Student: How does a nanobody grip a surface where greasy leucine and methionine side chains sit among charged ones? Covering the first kind is favorable, while taking water away from the second has a cost. My target is the intracellular proteinase inhibitor BsuPI domain-containing protein from Halobacteria, possibly just one domain of it.

Target sequence: MTLESDVTATPGDGNVEFELTVRNPGDDPVDVTFRSGLKADFAVLEDDREIWRASDGRMFTQALQSETFESDSERAYSGGWPDPTPGYYTVVATLDIMEADVEARTDFSV

Starting nanobody: EVQVVESGGGLVQPGGSLRLSCAASGFSSDLIVQAMAWYRQAPGNQHERVAIIDSAGDTIYRDSVKGRFTISRDNAKNTGYLQMNSLKSEDTAVYYCATIVTTRSRPNKYKIYWGQGTQVTVSS

Here is the predicted structure of the unmutated complex.
């Protein structure tokens, strides 16, 4: 049983908007556990080198949090990369849960 | 080699109590136990999370066991416990211990070590 994920990157004026969508395609509910208030994270790569990460320098609640993905449900998690320089990049989005590796990637240009 | 061994399962009447233990061993010095959890699986069902406890003692319980089950851990021994009171027939399942770890170099990359399971049967 596996959660499915996809990420989109939408460049705009002075920002790139990211959205990680995570879906439970199965018939049974899936419980997930976050170790903190950081639920999703976004990293921007240039030539496979991480140049930016949304969680860098941010503080989060240090209490366990739980969510349930009901059958055939999905949740969306947002982030943004401010003041991007023009170029060709990859975003790597992750859901910071203890139960599985959930990751999505997509290429984008600014 | 990391090993996770459950014990304490058995046959008990409705309303009874059992205490499960989970002994985890064989950790290298670079592994950090972030959490210990109990899961269960009854015949014909998917496994479900019963309770989880992190290294600071923070806990989450499945709603159907709140007030009846208590998870605890002894960090020095890498041992977890599940005290199960007021047992009901719907608690009948194989119970699995999960030990959730990271390394010091990758504190955001989880790895889970599972036990083999211990049977709990609640029946008249």
């Amino acid at each position: 049983m596996t959660l499915e994920s996809d990420v989109t990157a939408t460049p705009g004026d002075g920002n790139v908007e990211f959205e990680l969508t995570v879906r439970n395609p199965g018939d049974d509910p899936v419980d997930v556990t976050f170790r903190s208030g950081l639920k999703a994270d976004f990293a921007v790569l240039e030539d496979d080198r991480e140049i930016w990460r949304a969680s860098d320098g941010r503080m989060f609640t240090q209490a366990l949090q739980s969510e349930t993905f009901e059958s055939d449900s999905e949740r969306a998690y947002s982030g943004g990369w401010p003041d991007p320089t023009p170029g060709y990049y990859t975003v790597v989005a992750t859901l910071d849960i203890m139960e599985a590796d959930v990751e999505a990637r997509t290429d984008f240009s600014v | 080699e990391v090993q996770v061994v459950e014990s304490g399962g058995g046959l008990v009447q409705p309303g009874g109590s059992l205490r499960l233990s989970c002994a985890a061993s064989g950790f290298s010095s670079d592994l950090i136990v972030q959490a210990m959890a109990w899961y269960r699986q009854a015949p014909g069902n998917q496994h479900e999370r019963v309770a989880i406890i992190d290294s600071a003692g923070d806990t989450i319980y499945r709603d159907s066991v709140k007030g009846r089950f208590t998870i605890s851990r002894d960090n020095a021994k890498n041992t977890g416990y599940l005290q199960m009171n007021s047992l009901k027939s719907e608690d009948t399942a194989v119970y699995y211990c999960a030990t959730i770890v990271t390394t010091r170099s990758r504190p955001n990359k989880y790895k889970i070590y599972w036990g083999q399971g211990t049977q709990v049967t609640v029946s008249s």

Tutor: We can compare a series of variants, each against the baseline, meaning the best design so far. All structures and changes in binding here are computed predictions, with no laboratory measurement behind them. Numbering is sequential along each chain and follows no antibody scheme.

Student: The first step is I52W, in CDR2, where the binder's Ile52 rests against the target's Thr33. Describe the change in predicted affinity.

Tutor: Predicted affinity falls. The variant has no reliable placement on the target, so its contacts are unknown. Tryptophan may be too bulky for the space beside Thr33.

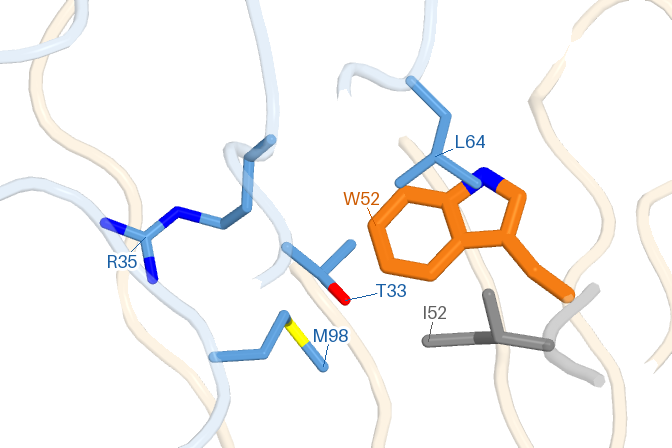
The I52W edit near target Thr33, Arg35, Leu64 and Met98, with the old side chain gray, the new one orange and target residues blue. Each close-up shows one of several predicted models, with close polar atoms joined by dashes; some don't hold up in repeat predictions, and the text doesn't count them.

Student: Also in CDR2, Ile60 lies against the target's Leu64, Gln65 and Ser66. Tell me plainly whether I60F helps or harms.

Tutor: It harms predicted binding badly, and no trustworthy bound arrangement emerges. A rigid ring plausibly fits this stretch less well than a compact, branched side chain.

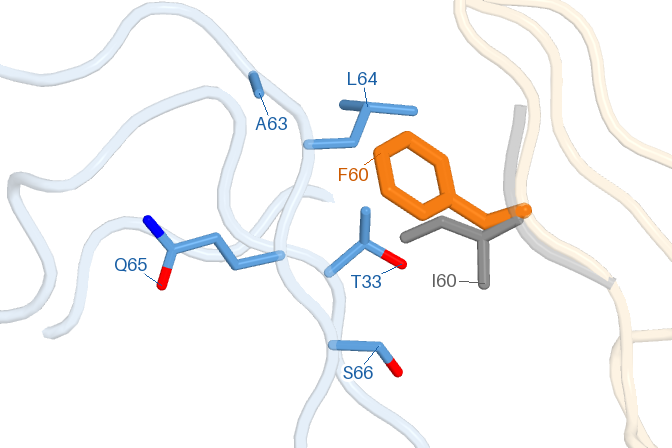
The I60F variant laid onto the baseline's pose, near target Thr33, Leu64, Gln65 and Ser66.

Student: Gln34, in CDR1, only grazes the target's Arg35. Should I prioritize Q34D when choosing which binders to make?

Tutor: No, deprioritize it; predicted binding falls. An acid near arginine looks attractive, but the modelled complex is too uncertain to show a salt bridge. Aspartate is shorter than glutamine and may not reach.

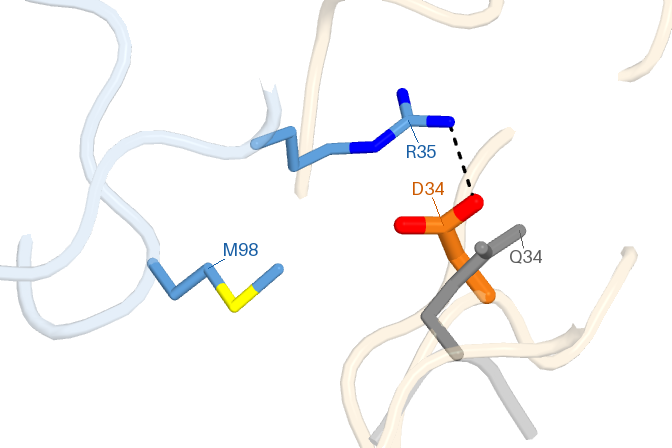
The Q34D edit with target Arg35 and Met98.

Student: Lys109, in CDR3, forms a salt bridge with the target's Asp101. Does K109S sacrifice binding strength?

Tutor: Yes, predicted strength is sacrificed, and the binder's position becomes uncertain. Serine has neither lysine's charge nor its reach, so losing the salt bridge is the likely cost.

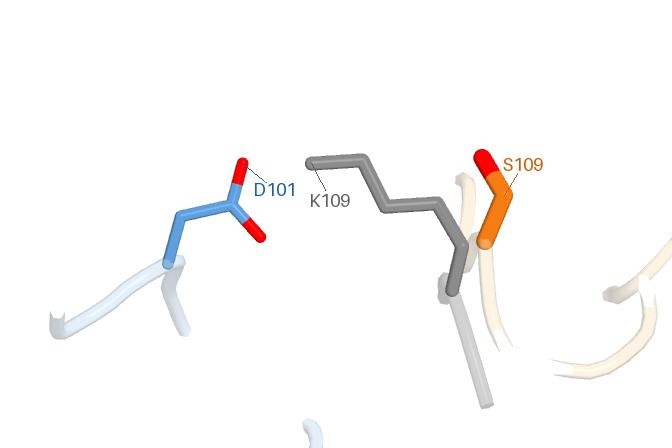
The K109S variant laid onto the baseline's pose, near target Asp101.

Student: Asp54, in CDR2, sits against the target's Leu64. Is the D54F variant a stronger binder than the baseline?

Tutor: No, it is predicted to be weaker, with no dependable pose to inspect. A nonpolar partner for leucine makes chemical sense, but this ring may be the wrong size or shape.

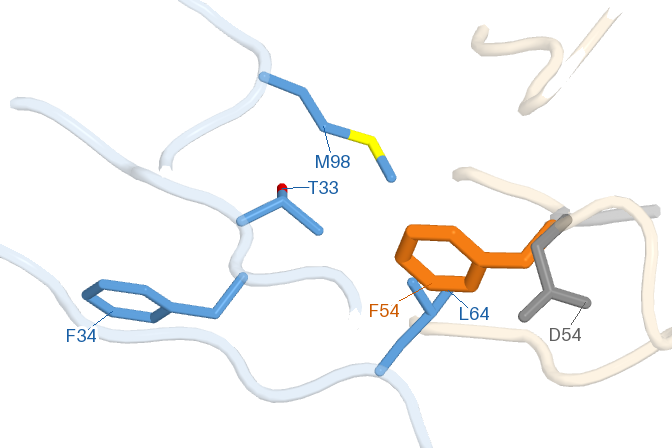
The D54F variant laid onto the baseline's pose, near target Thr33, Phe34, Leu64 and Met98.

Student: Back to the binder's Gln34 and its faint contact with target Arg35. Weaker or stronger: the binder with Q34N?

Tutor: Weaker, by prediction, and not reliably placed. Asparagine keeps the amide but is as short as aspartate. Since both lose ground, length may matter more here than charge.

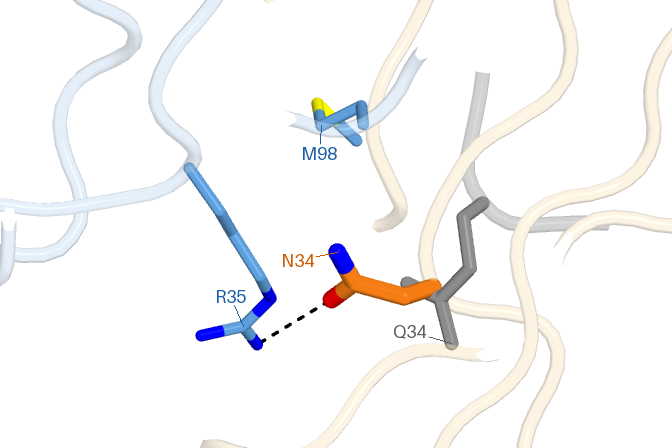
The Q34N edit with target Arg35 and Met98.

Student: I60Q replaces the binder's isoleucine beside target Leu64, Gln65 and Ser66. What happens to predicted affinity?

Tutor: It falls. The model settles on no convincing complex, but a flexible, polar side chain would probably cover Leu64 less well. The starting design is still the baseline.

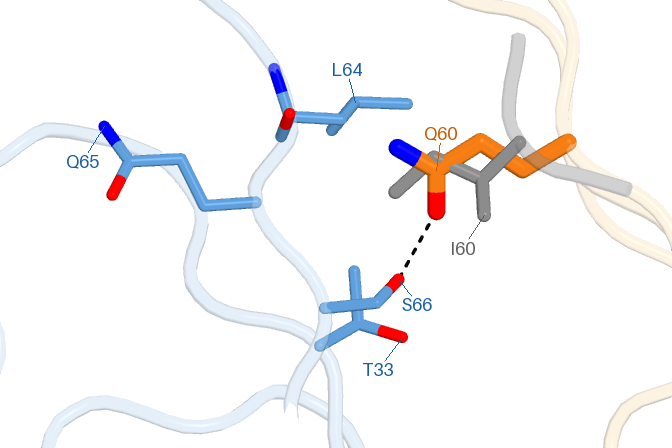
The I60Q edit with target Thr33, Leu64, Gln65 and Ser66.

Student: Ile100, in CDR3, leans on the target's Met98. Does I100F help or harm?

Tutor: It helps predicted binding greatly, and this variant becomes the baseline. Phe100 keeps the Met98 contact and also reaches target Glu99, although the binder's Tyr110 loses touch with target Ile97. Aromatic rings pair well with methionine, and the broader face probably covers this loop more fully.

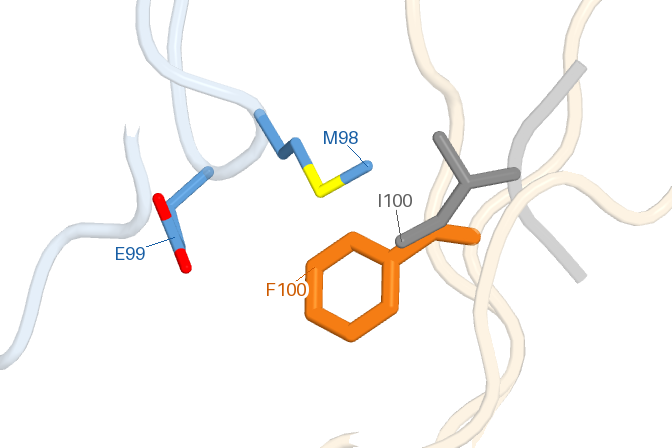
The I100F edit with target Met98 and Glu99.

Student: With Phe100 in place, consider Asp58 in CDR2, which touches target Leu64. Should I prioritize D58I?

Tutor: No, binding is expected to fall. Ile58 also touches Leu64, so the packing does not explain it. In the starting model, Asp58 hydrogen-bonds to that leucine's backbone, which an isoleucine side chain cannot do, but that bond is not evident in this baseline.

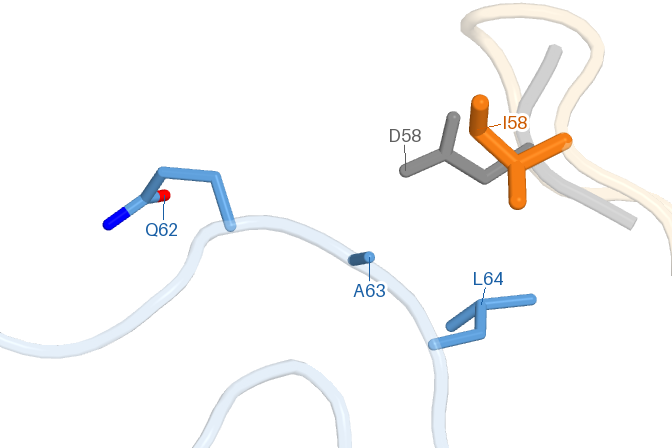
The D58I edit with target Gln62, Ala63 and Leu64.

Student: The binder's Asp54 still lies against target Leu64. Does D54L sacrifice binding strength?

Tutor: No, predicted strength improves, and D54L joins I100F in the baseline. Leu54 meets the same leucine, plausibly giving it a nonpolar neighbor without burying a charge. Phenylalanine's earlier loss suggests that shape matters too, though that variant lacks Phe100.

Elsewhere, the binder's framework gains hydrogen bonds, from Gln46 to the backbone of target Asp27 and from the His47 backbone to target Asp28, while its Ile60 leaves target Gln65. The benefit may therefore not be purely local.

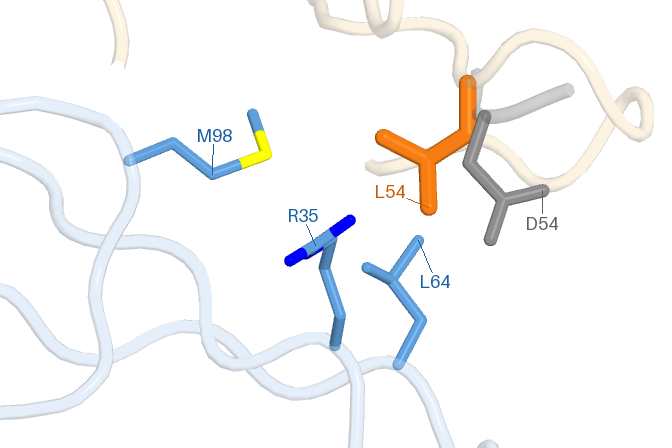
The D54L edit with target Arg35, Leu64 and Met98.

Student: Tyr110, in CDR3, hydrogen-bonds to target Arg35 and presses against both Arg35 and Met98. Is the Y110P variant stronger than the baseline?

Tutor: No, it is predicted to be far weaker. Proline scarcely reaches either residue. The binder's Gln34 now hydrogen-bonds to Arg35 and touches Met98, and its Arg49 backbone bonds to target Asp31, while its His47 loses the bond to target Asp28. The gains apparently cannot replace tyrosine's ring and hydroxyl, and proline may also distort the loop.

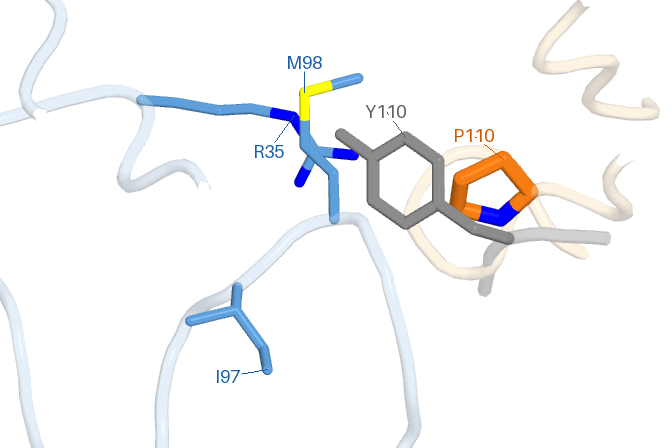
The Y110P edit with target Arg35, Ile97 and Met98.

Student: Ala35, in CDR1, touches target Met98. Weaker or stronger with A35Y?

Tutor: Much weaker in the prediction, with no credible bound position. The binder's Phe100 and Tyr110 already contact that methionine, so there is probably no room for another ring here.

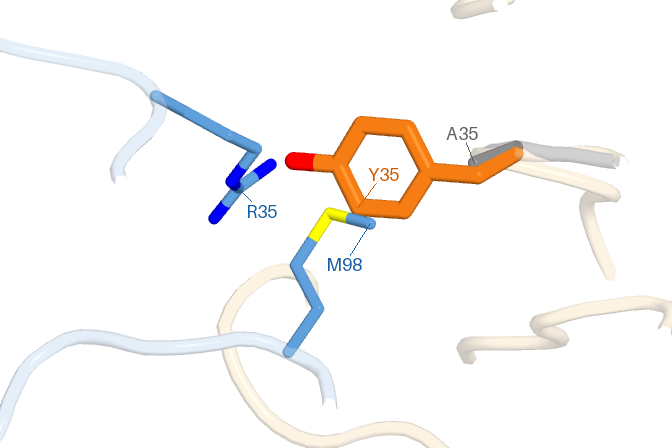
The A35Y variant laid onto the baseline's pose, near target Arg35 and Met98.

Student: The binder's Ile60 now contacts target Leu64 and Ser66. Describe the change in predicted affinity with I60L.

Tutor: It falls sharply. Leu60 keeps Leu64 but loses Ser66, and the bond from binder His47 to target Asp28 disappears. Leucine has the same atoms as isoleucine but branches farther from the backbone. Together with the phenylalanine and glutamine results, this suggests that the position needs isoleucine's particular shape.

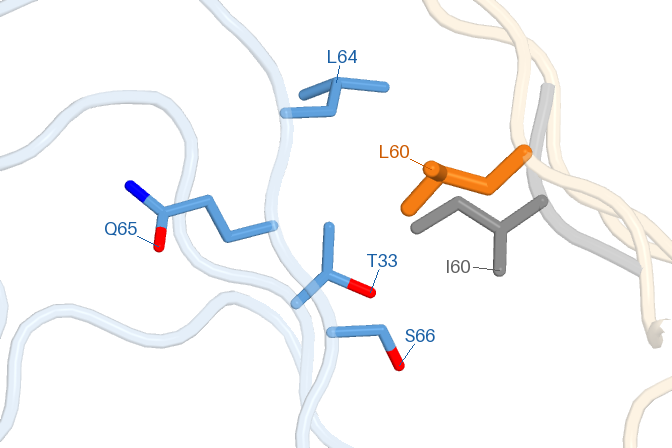
The I60L edit with target Thr33, Leu64, Gln65 and Ser66.

Student: Ala56, in CDR2, has no consistent contact with the target. Plainly, does A56N help or harm?

Tutor: Neither, really; predicted binding is about the same. Asparagine finds no lasting partner either, which probably explains the indifference. The baseline keeps alanine.

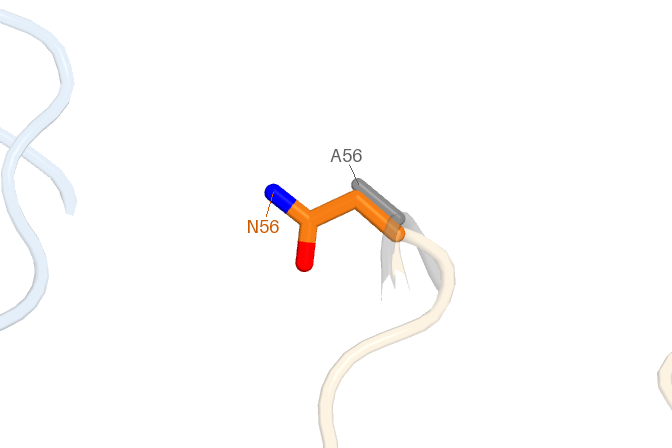
The A56N edit, with no target residue close enough to be drawn.

Student: Thr59, in the same loop, just brushes target Leu64. Does T59L deserve priority?

Tutor: No, predicted binding falls steeply. Leu59 still only brushes Leu64, so the local contacts do not explain the drop. The binder's Gln46 and His47 lose their hydrogen bonds to target Asp27 and Asp28, which may reflect a shift in how the nanobody sits.

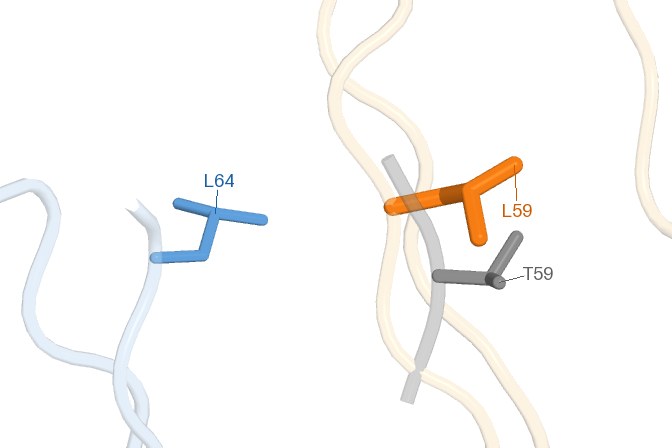
The T59L edit with target Leu64.

Student: Ile112, in CDR3, lies against target Glu99. Does I112K sacrifice binding strength?

Tutor: Yes, a great deal of predicted strength. Lys112 hydrogen-bonds to the backbone of Glu99 but forms no salt bridge. The packing is lost, as is the bond from binder His47 to target Asp28. Glutamate has nonpolar carbons too, and covering them may be worth more here than offering an opposite charge.

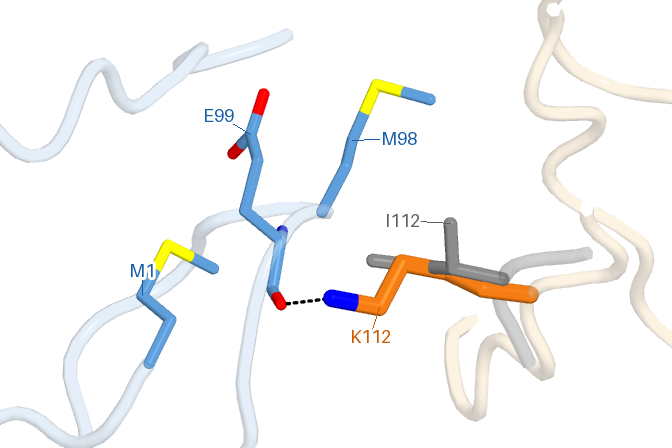
The I112K edit with target Met1, Met98 and Glu99.

Student: Which design ranks best overall?

Tutor: The one carrying I100F and D54L. Its predicted binding is far better than the starting design's, and its interface is modelled with moderate confidence.

Final nanobody: EVQVVESGGGLVQPGGSLRLSCAASGFSSDLIVQAMAWYRQAPGNQHERVAIILSAGDTIYRDSVKGRFTISRDNAKNTGYLQMNSLKSEDTAVYYCATFVTTRSRPNKYKIYWGQGTQVTVSS

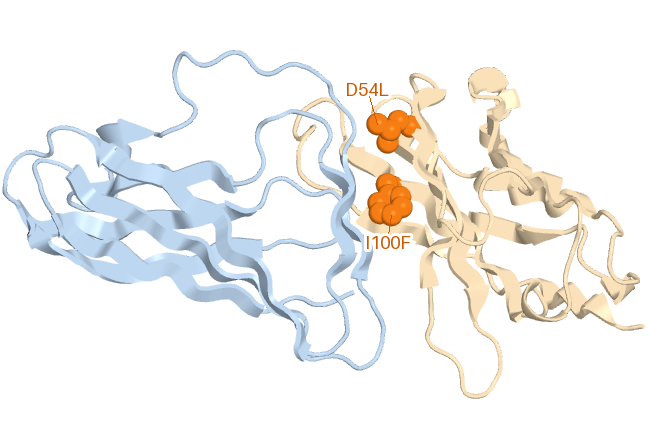
The whole final complex, with the target pale blue, the binder pale orange and the side chains changed by D54L and I100F as orange spheres.

Student: So what does this target want from a binder?

Tutor: The predictions favor closely fitted nonpolar cover on two patches. Around the target's Met98 and Glu99, they favor a binder with aromatic Phe100, small Ala35 and aliphatic Ile112, plus Tyr110, which both covers Met98 and hydrogen-bonds to target Arg35. Around the target's Leu64, they favor Leu54 and Ile60, with the polar Asp58 and Thr59 left in place.

Polar contacts complete the modelled interface. The binder's Arg49 pairs with target Glu99 and hydrogen-bonds to Thr33 and Ser66, its Asn108 bonds to target Arg35, and its Gln46 and His47 bond to target Asp27 and Asp28. No step edits those binder positions, so their importance is inferred from the structure alone.

The predictions disfavor large rings at binder positions 35, 52, 54 and 60, a shorter side chain at 34, serine in place of Lys109, proline at 110 and lysine at 112. Adding greasiness or an opposite charge does not suffice here; the favored side chains seem to be those whose length and shape also match the space.